The target, a dinitrogenase iron-molybdenum cofactor biosynthesis domain-containing protein from Desulfosporinus's correctly spelled genus, Desulfosporosinus: MAKKIAIPTNGEVLDAHFGRAAAFTVFEIEGQTARLVEVLSTVGLQHQHEGLANMFKNKGVEVLVCGGIGGGMINGLNAVGLQVVSGASGRVADVAQAYAEGKVVSTGSVCQHDHGHDHGHDHGHSCH

The starting nanobody (VHH), numbered sequentially rather than by an antibody scheme: EVQLVESGGGLVQAGGSLRLSCVASGIISPDSLMAWYRQPPGNERDWVATIPDEMRGYADSVKGRFTVSRDNAKNTLYLQMNSLEPEDTATYYCWDNARNIWGQGTLVTVSS

Modelled complex:
């Protein structure tokens, strides 16, 4: 079964406010390609951790790729088997594709911006 | 306040076609994420199709039969539904992501 990831979505960009996102875009990762397979609406589930986790579980989502997220929320999602990758930003399709290509890691997230920003210094490891 | 109004639903025989429209009462950004969802009787609301192009996608169950499009000059989202099957019977809803607003729905009934 191909891995599924979810990205909090505001229009075409990742919603930096995970907890209040109106939608999550689900991509299926096949090799190094991300394919959009569903847009999940969060109507009635905003600010409800258990409802969101159940929705993701029922849809087979294994990974949440988001921007900012609190440690307590990460712990809660990990407890129900969801991996969290934080520190991502930009267009949803680009984030999904970067994830499929292995350019996004689960801890201390690294994006294409960090690679273009290493002009001899490494203290700027951020996903922007 | 922007409202979304769906129309074009009705009773159709299996194999038939319908085109749904969703008209916005105010300005919707041409780049805004919009989608069609459907709610079969007694079931939850399921995703059907999304626009614009970078986010364009279709549920596997409708791929090849349904086409989503938008006429930005008319603030109207369309869903062309071909080769309809009884399992397509549902209330179809239009949704705008940025405002998190829904239309009232339009009922599609596909008879065998």
């Amino acid at each position: 079964m191909a891995k599924k990831i979810a990205i909090p979505t505001n229009g075409e960009v990742l919603d930096a406010h995970f907890g209040r996102a109106a939608a999550f875009t689900v991509f299926e990762i096949e090799g190094q390609t991300a394919r959009l397979v569903e847009v999940l609406s969060t109507v009635g589930l905003q600010h409800q951790h258990e409802g969101l986790a159940n929705m993701f579980k029922n849809k087979g989502v294994e990974v949440l790729v988001c921007g900012g997220i609190g440690g307590g929320m990460i712990n809660g999602l990990n407890a129900v088997g969801l991996q969290v990758v934080s520190g991502a930003s930009g267009r949803v399709a680009d984030v999904a594709q970067a994830y499929a290509e292995g350019k996004v890691v689960s801890t201390g997230s690294v994006c294409q911006h960090d690679h273009g920003h290493d002009h001899g210094h490494d203290h700027g490891h951020s996903c922007h | 306040e922007v409202q979304l109004v769906e129309s074009g639903g009705g009773l159709v025989q299996a194999g038939g076609s319908l085109r749904l429209s969703c008209v916005a009462s105010g300005i919707i950004s041409p780049d805004s994420l919009m989608a069609w969802y459907r709610q079969p009787p007694g079931n939850e609301r399921d995703w059907v199709a999304t626009i614009p192009d970078e986010m364009r996608g279709y549920a596997d169950s409708v791929k090849g039969r349904f086409t989503v499009s938008r006429d930005n000059a008319k603030n109207t989202l369309y869903l062309q539904m071909n080769s309809l099957e009884p399992e397509d019977t549902a209330t179809y809803y239009c949704w705008d992501n940025a405002r998190n607003i829904w239309g009232q729905g339009t009922l599609v009934t596909v008879s065998s």

The site spanned target strands bearing Thr9, Ala23, Thr25, Phe27 and Leu36 through Val39, loops bearing Asn10 to Glu12, Ala22 and Arg91, and the helical Val92 and Ala93. At the outset, the binder's CDR1 lay by target Gly11 and its CDR2 by Glu12, while CDR3 reached Gly11, Ala22 and Ala23. Framework residue Trp47 covered the target's Leu36 to Val39 stretch.

All structures and binding effects described here were computed, not measured. Each variant was compared with its parent, the best design up to that point.

Asp31Ile/Pro52Leu ranked better than the starting design and became the parent. In CDR1, Asp31 had only grazed target Glu12, whereas Ile31 rested against it. In CDR2, Leu52 kept the proline's contact with Glu12 and also reached target Leu36 and Val92. Binder Leu33 gained a backbone-to-backbone hydrogen bond with target Gly11, while binder Glu54 lost both its unfavorable proximity to Glu12 and its salt bridge with Arg91. Less negative charge near Glu12 and more hydrophobic contact plausibly helped, though neither substitution can be credited alone.

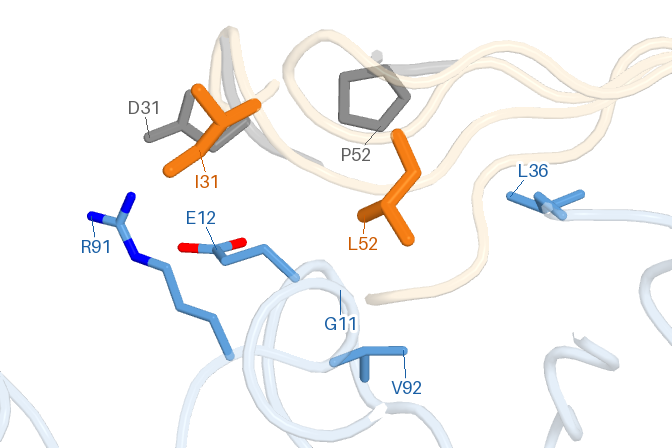
Asp31Ile/Pro52Leu near target Gly11, Glu12, Leu36, Arg91 and Val92, with the old binder laid onto the new pose, old side chains in gray, new ones in orange and target residues in blue. Throughout, dashed lines are the polar contacts of just the one model drawn; a bond that most other predictions lack is treated as absent in the text.

With Ser29Ile in CDR1, the modelled interaction got much weaker. The serine had made only marginal contact with target Glu12, and the isoleucine variant could not be placed reliably on the target. So faint a contact does not explain the loss, although a branched, nonpolar side chain may have suited the loop or its charged neighbor poorly.

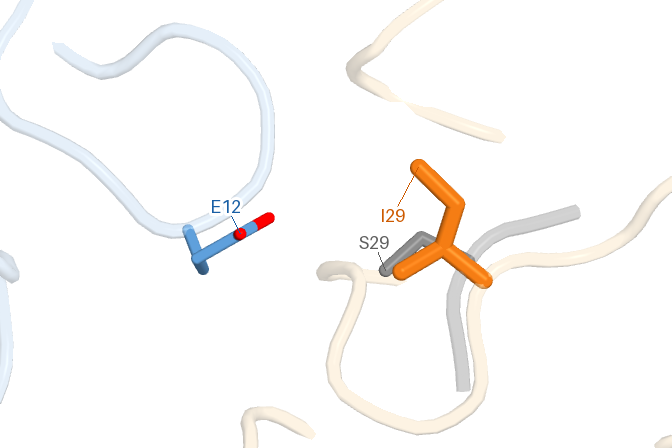
Ser29Ile beside target Glu12.

Trp95Met, in CDR3, was predicted to bind far more weakly. The tryptophan had lain against target Ala23 and Val39, but methionine found no consistent partner. The pose shifted, and the binder also lost Ile31's contact with Glu12, Leu33's hydrogen bond with Gly11 and Trp47's contact with Leu36. The broad, rigid ring probably braced the binder against these small nonpolar residues in a way a flexible chain could not.

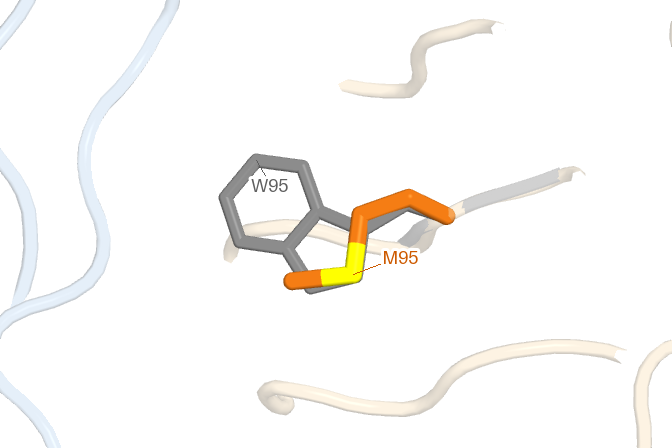
Trp95Met, with the old binder laid onto the new pose and no target residue near enough to be drawn.

Thr50Val/Asp53Gly, both in CDR2, ranked about level with the parent, which was kept. Valine is close to threonine in shape and touched the same target residues, Leu36 and Val39. Glycine gave up the salt bridge that Asp53 had made with target Arg91. Elsewhere, binder Ser29 gained a hydrogen bond to Glu12, while Tyr37 lost one to the Val39 backbone and Trp47 and Leu52 lost touch with Leu36. Either the salt bridge was worth little or the gains and losses cancelled.

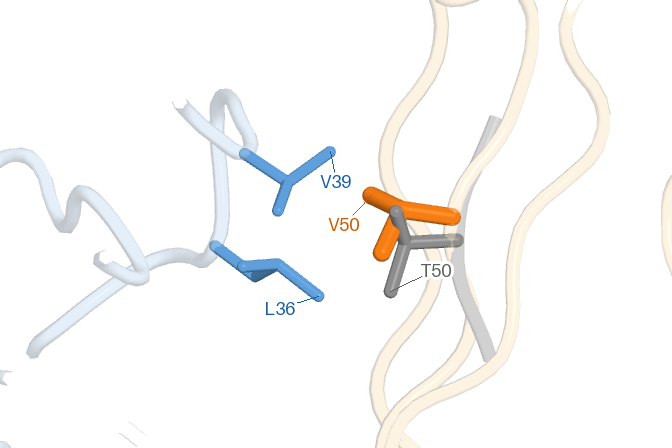
Thr50Val against target Leu36 and Val39.

Ser32Phe/Asn97Asp was far inferior by the score, and no dependable binding geometry emerged. In the parent, Ser32 of CDR1 sat against target Gly11, and Asn97 of CDR3 touched target Thr9 and hydrogen-bonded to the backbone of Thr9 and Gly11. Aspartate lacks the amide NH2 that can donate to backbone carbonyls, and phenylalanine may have been too large so near the target's main chain. Either could have been responsible.

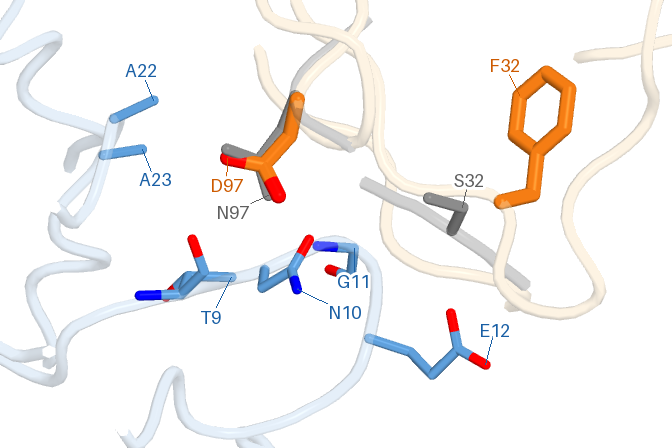
Ser32Phe/Asn97Asp laid onto the parent's pose, with target Thr9 to Glu12, Ala22 and Ala23.

The CDR2 pair Leu52Gly/Gly57Ser ranked much worse, leaving the binder's placement uncertain. Glycine removed the side chain that had spanned target Glu12, Leu36 and Val92, and may have loosened the loop. Serine added a polar group where Gly57 had just brushed the hydrophobic Leu36. The two effects could not be separated.

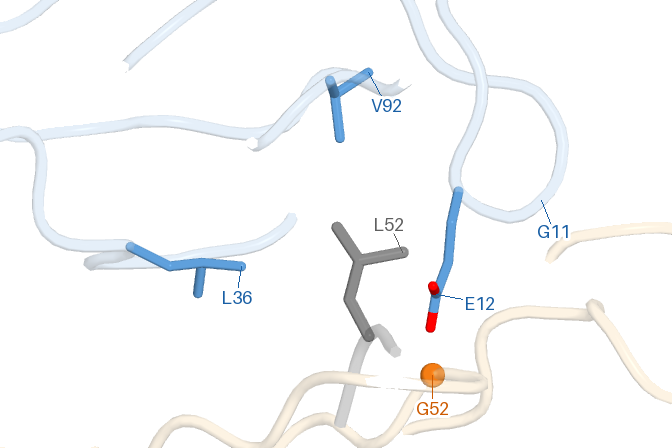
Leu52Gly with target Gly11, Glu12, Leu36 and Val92.

For Ser29Asp/Asn97Asp, predicted binding was far weaker, again without a credible pose. Asp29 would bring a negative charge close to target Glu12, and Asp97 would replace the amide that bonded to the Thr9 and Gly11 backbone. Both variants containing Asp97 had now fared badly, which cast suspicion on it, but each carried another potentially harmful substitution.

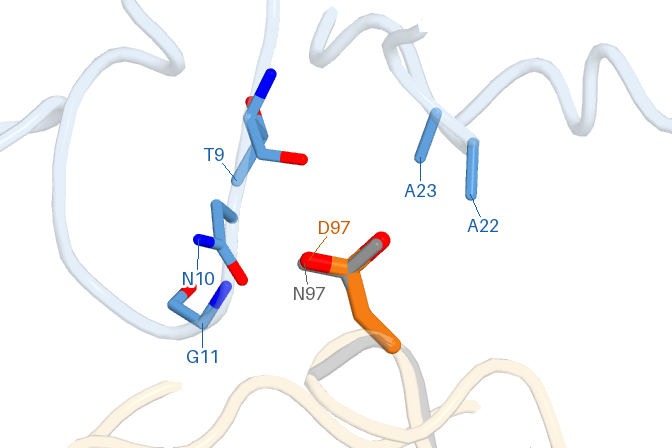
Asn97Asp laid onto the parent's pose, with target Thr9, Asn10, Gly11, Ala22 and Ala23.

Leu52Ser left the ranking essentially unchanged and was not carried forward. Serine traded leucine's contacts with target Glu12, Leu36 and Val92 for a hydrogen bond to Glu12. Binder Asp53 also gained a backbone hydrogen bond to Glu12, though its own charge came close to that glutamate, and the backbone bond between Leu33 and target Gly11 gave way to simple contact. Polar bonding apparently made up for the lost hydrophobic contact, so position 52 did not strictly need a large side chain.

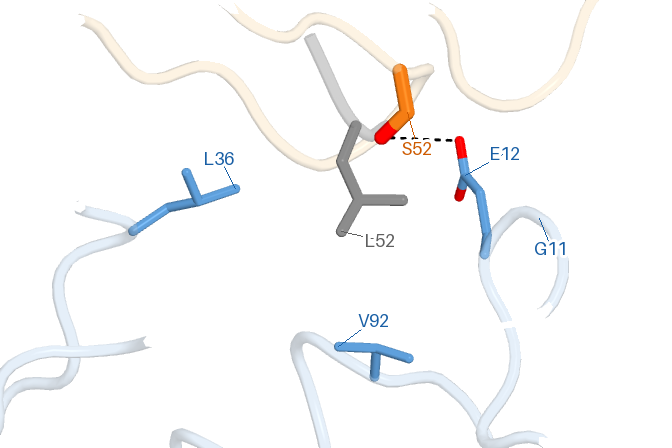
Leu52Ser with target Gly11, Glu12, Leu36 and Val92.

Ala98Thr, in CDR3, made the modelled interaction much weaker. Alanine had only skimmed target Asn10 and Gly11, whereas threonine formed a hydrogen bond to the Gly11 backbone. The contacts therefore do not account for the result. Perhaps the branched side chain crowded this spot or strained CDR3, at a cost greater than the new bond could repay.

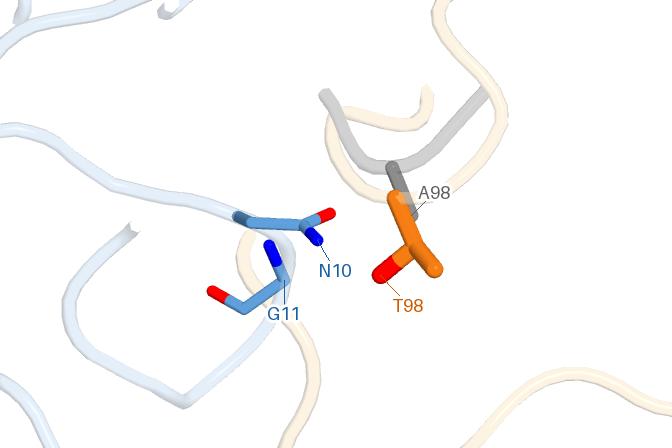
Ala98Thr beside target Asn10 and Gly11.

Met55Tyr/Ala98Ile was predicted to bind far more weakly and did not settle into a trustworthy pose. Met55 of CDR2 had nestled against target Phe27 and Ala93, where a rigid tyrosine ring might fit less easily. Isoleucine, like threonine, put a β-branched side chain at position 98 next to the target's Asn10 and Gly11, and that alone might have been enough.

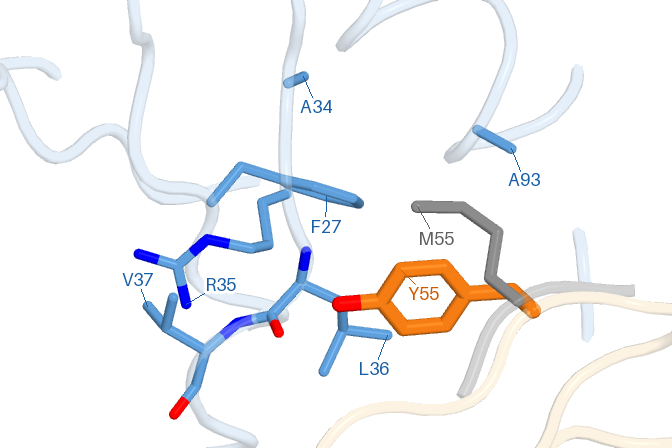
Met55Tyr laid onto the parent's pose, with target Phe27, Ala34 to Val37 and Ala93.

Asp53Glu was superior by the score and became the new parent. Glutamate preserved the salt bridge with target Arg91 and also lay against that residue, while binder Trp95 picked up a contact with target Ala22. The extra methylene presumably let the acid meet the arginine more comfortably. Since this substitution was made alone, the gain can be assigned to it.

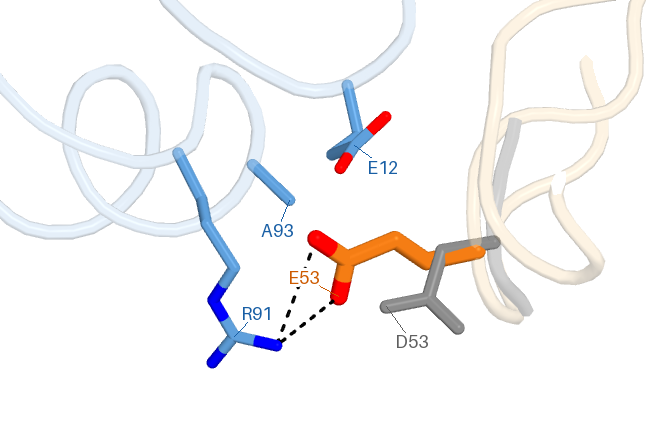
Asp53Glu with target Glu12, Arg91 and Ala93.

Leu33Thr/Glu53Ile ranked far below that parent, with no well-defined complex. Leu33 of CDR1 had touched target Val39 and shared a backbone hydrogen bond with Gly11. Threonine could in principle keep that bond, but is shorter and more polar. Isoleucine at 53 removed the charge paired with target Arg91. The earlier Gly53 variant had lost that pairing without a net penalty, which points tentatively to position 33, although isoleucine's bulk could also have hurt.

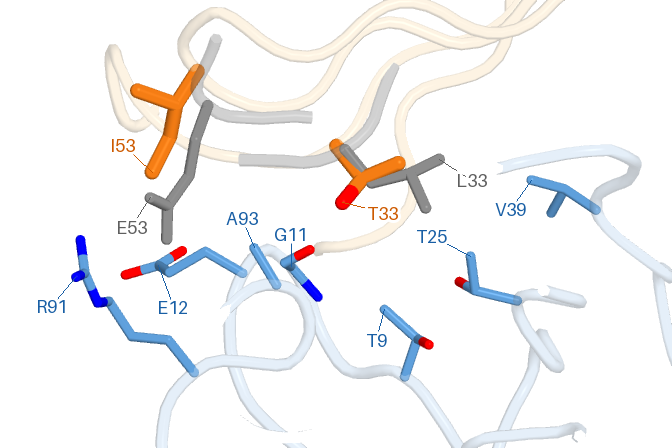
Leu33Thr/Glu53Ile laid onto the parent's pose, with target Thr9, Gly11, Glu12, Thr25, Val39, Arg91 and Ala93.

Thr50Ile/Gly57Ala was predicted to bind more tightly and took over as parent. Ile50 retained the contacts with target Leu36 and Val39 and added Glu38. Ala57 sat against target Leu36 and Val37, where glycine had hardly reached Leu36. In CDR1, Ser29 gained a hydrogen bond to Glu12, and Leu33 met target Thr9 and Thr25. In exchange, framework Tyr37 lost its hydrogen bond to the Val39 backbone, and Trp47 lost contact with Leu36 and Val37. Modest additions of nonpolar bulk seemed to suit this largely hydrophobic strand, though each substitution's share is unknown.

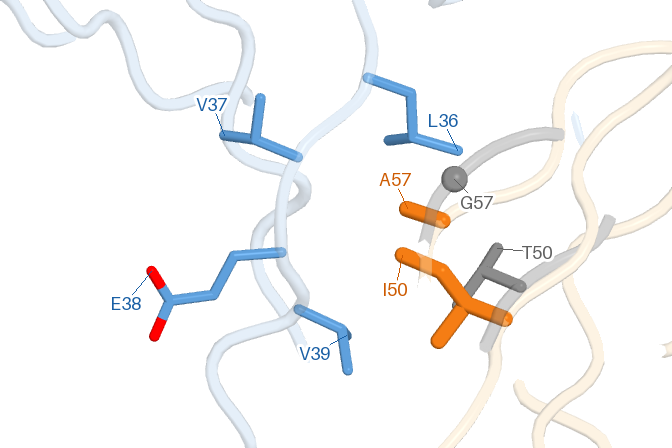
Thr50Ile/Gly57Ala along target Leu36, Val37, Glu38 and Val39.

After Ser32Val/Leu33Phe, the modelled interaction was much weaker and the binder's position became unreliable. Ser32 had abutted target Gly11, while Leu33 fitted against Thr9 and Thr25 and bonded to Gly11 through its backbone. Enlarging both CDR1 residues may have pushed the two main chains too far apart for that bond.

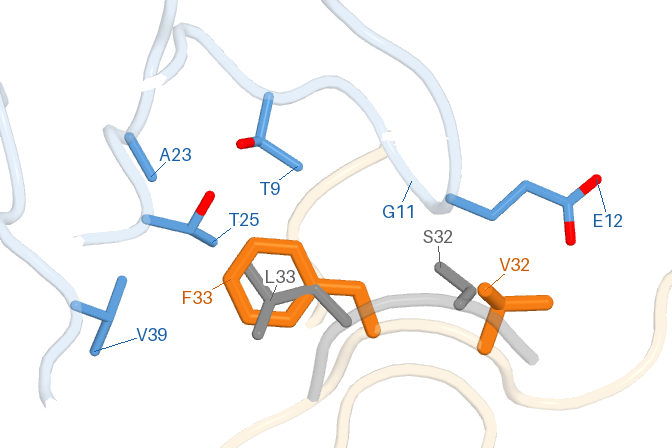
Ser32Val/Leu33Phe with target Thr9, Gly11, Glu12, Ala23, Thr25 and Val39.

Met55Tyr/Asn97Glu proved far inferior by the score and gave no convincing pose. In this parent, Met55 touched target Phe27, Leu36 and Ala93, a nonpolar patch that a flexible side chain could follow closely. Glutamate at 97, like aspartate, could not donate hydrogen bonds to the target's Thr9 and Gly11 backbone, and it was longer too. Both substitutions were suspect, but neither was tested alone.

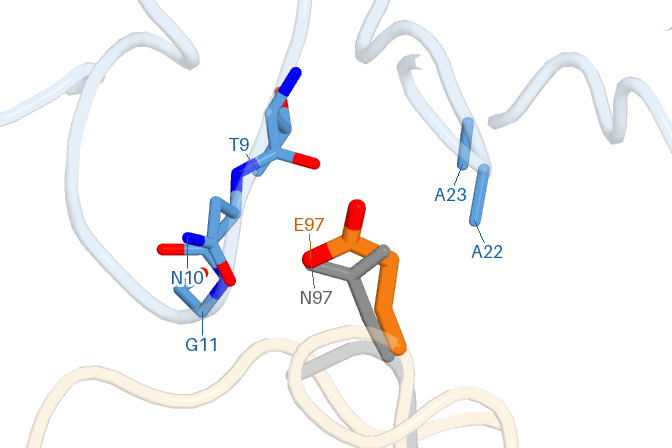
Asn97Glu laid onto the parent's pose, with target Thr9, Asn10, Gly11, Ala22 and Ala23.

Ala98Ser made no appreciable difference to predicted binding, so alanine stayed. Like alanine, serine made only glancing contact with target Asn10 and Gly11. Its tolerance suggests that threonine's problem was the extra methyl branch rather than the hydroxyl.

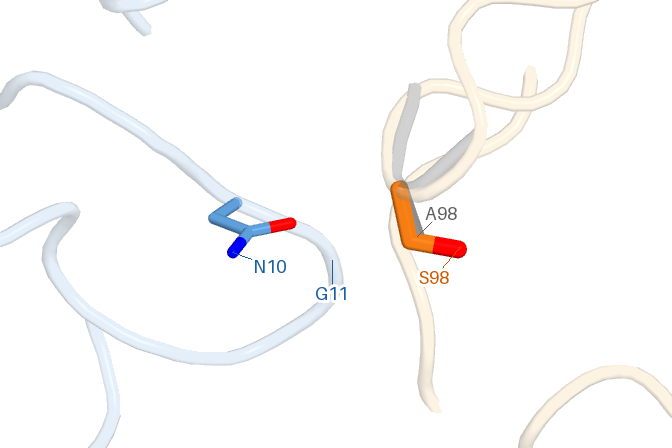
Ala98Ser beside target Asn10 and Gly11.

The best design overall carried Asp31Ile/Thr50Ile/Pro52Leu/Asp53Glu/Gly57Ala. It ranked far better than the start, and its interface was predicted with confidence.

Its sequence: EVQLVESGGGLVQAGGSLRLSCVASGIISPISLMAWYRQPPGNERDWVAIILEEMRAYADSVKGRFTVSRDNAKNTLYLQMNSLEPEDTATYYCWDNARNIWGQGTLVTVSS

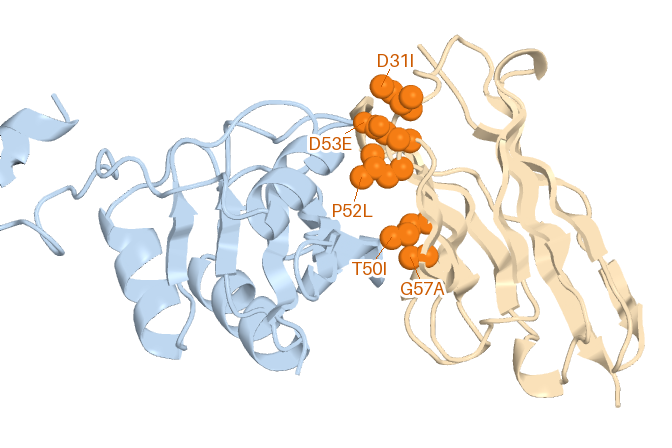
The whole final complex, with the target in pale blue, the binder in pale orange and side chains that differ from the start as orange spheres.

For this target, the predictions favored a close, partly polar fit around Thr9 to Glu12. On the binder, that meant small residues at 29 and 32, leucine at 33 with its backbone bonded to Gly11, an asparagine amide at 97, and alanine or serine at 98. Beside target Glu12, the best design had Ile31 in place of an acid and Leu52, for which a hydrogen-bonding serine did about as well in an earlier parent.

Over the target's strands, the predictions favored nonpolar side chains: Trp95 against Ala23 and Val39, Ile50 and Ala57 along Leu36 to Val39 with framework Trp47 alongside, and Met55 by Phe27, Leu36 and Ala93. Glutamate was preferred to aspartate at binder position 53, although its salt bridge with target Arg91 was not among the final design's contacts and is probably secondary.

The clearest things to avoid, each predicted from a single substitution, were isoleucine at 29, methionine at 95 and threonine at 98. Acids at 29 or 97, larger residues at 32, threonine or phenylalanine at 33, isoleucine at 53 or 98, tyrosine at 55, and Gly52 with Ser57 also looked unfavorable, but were seen only in pairs.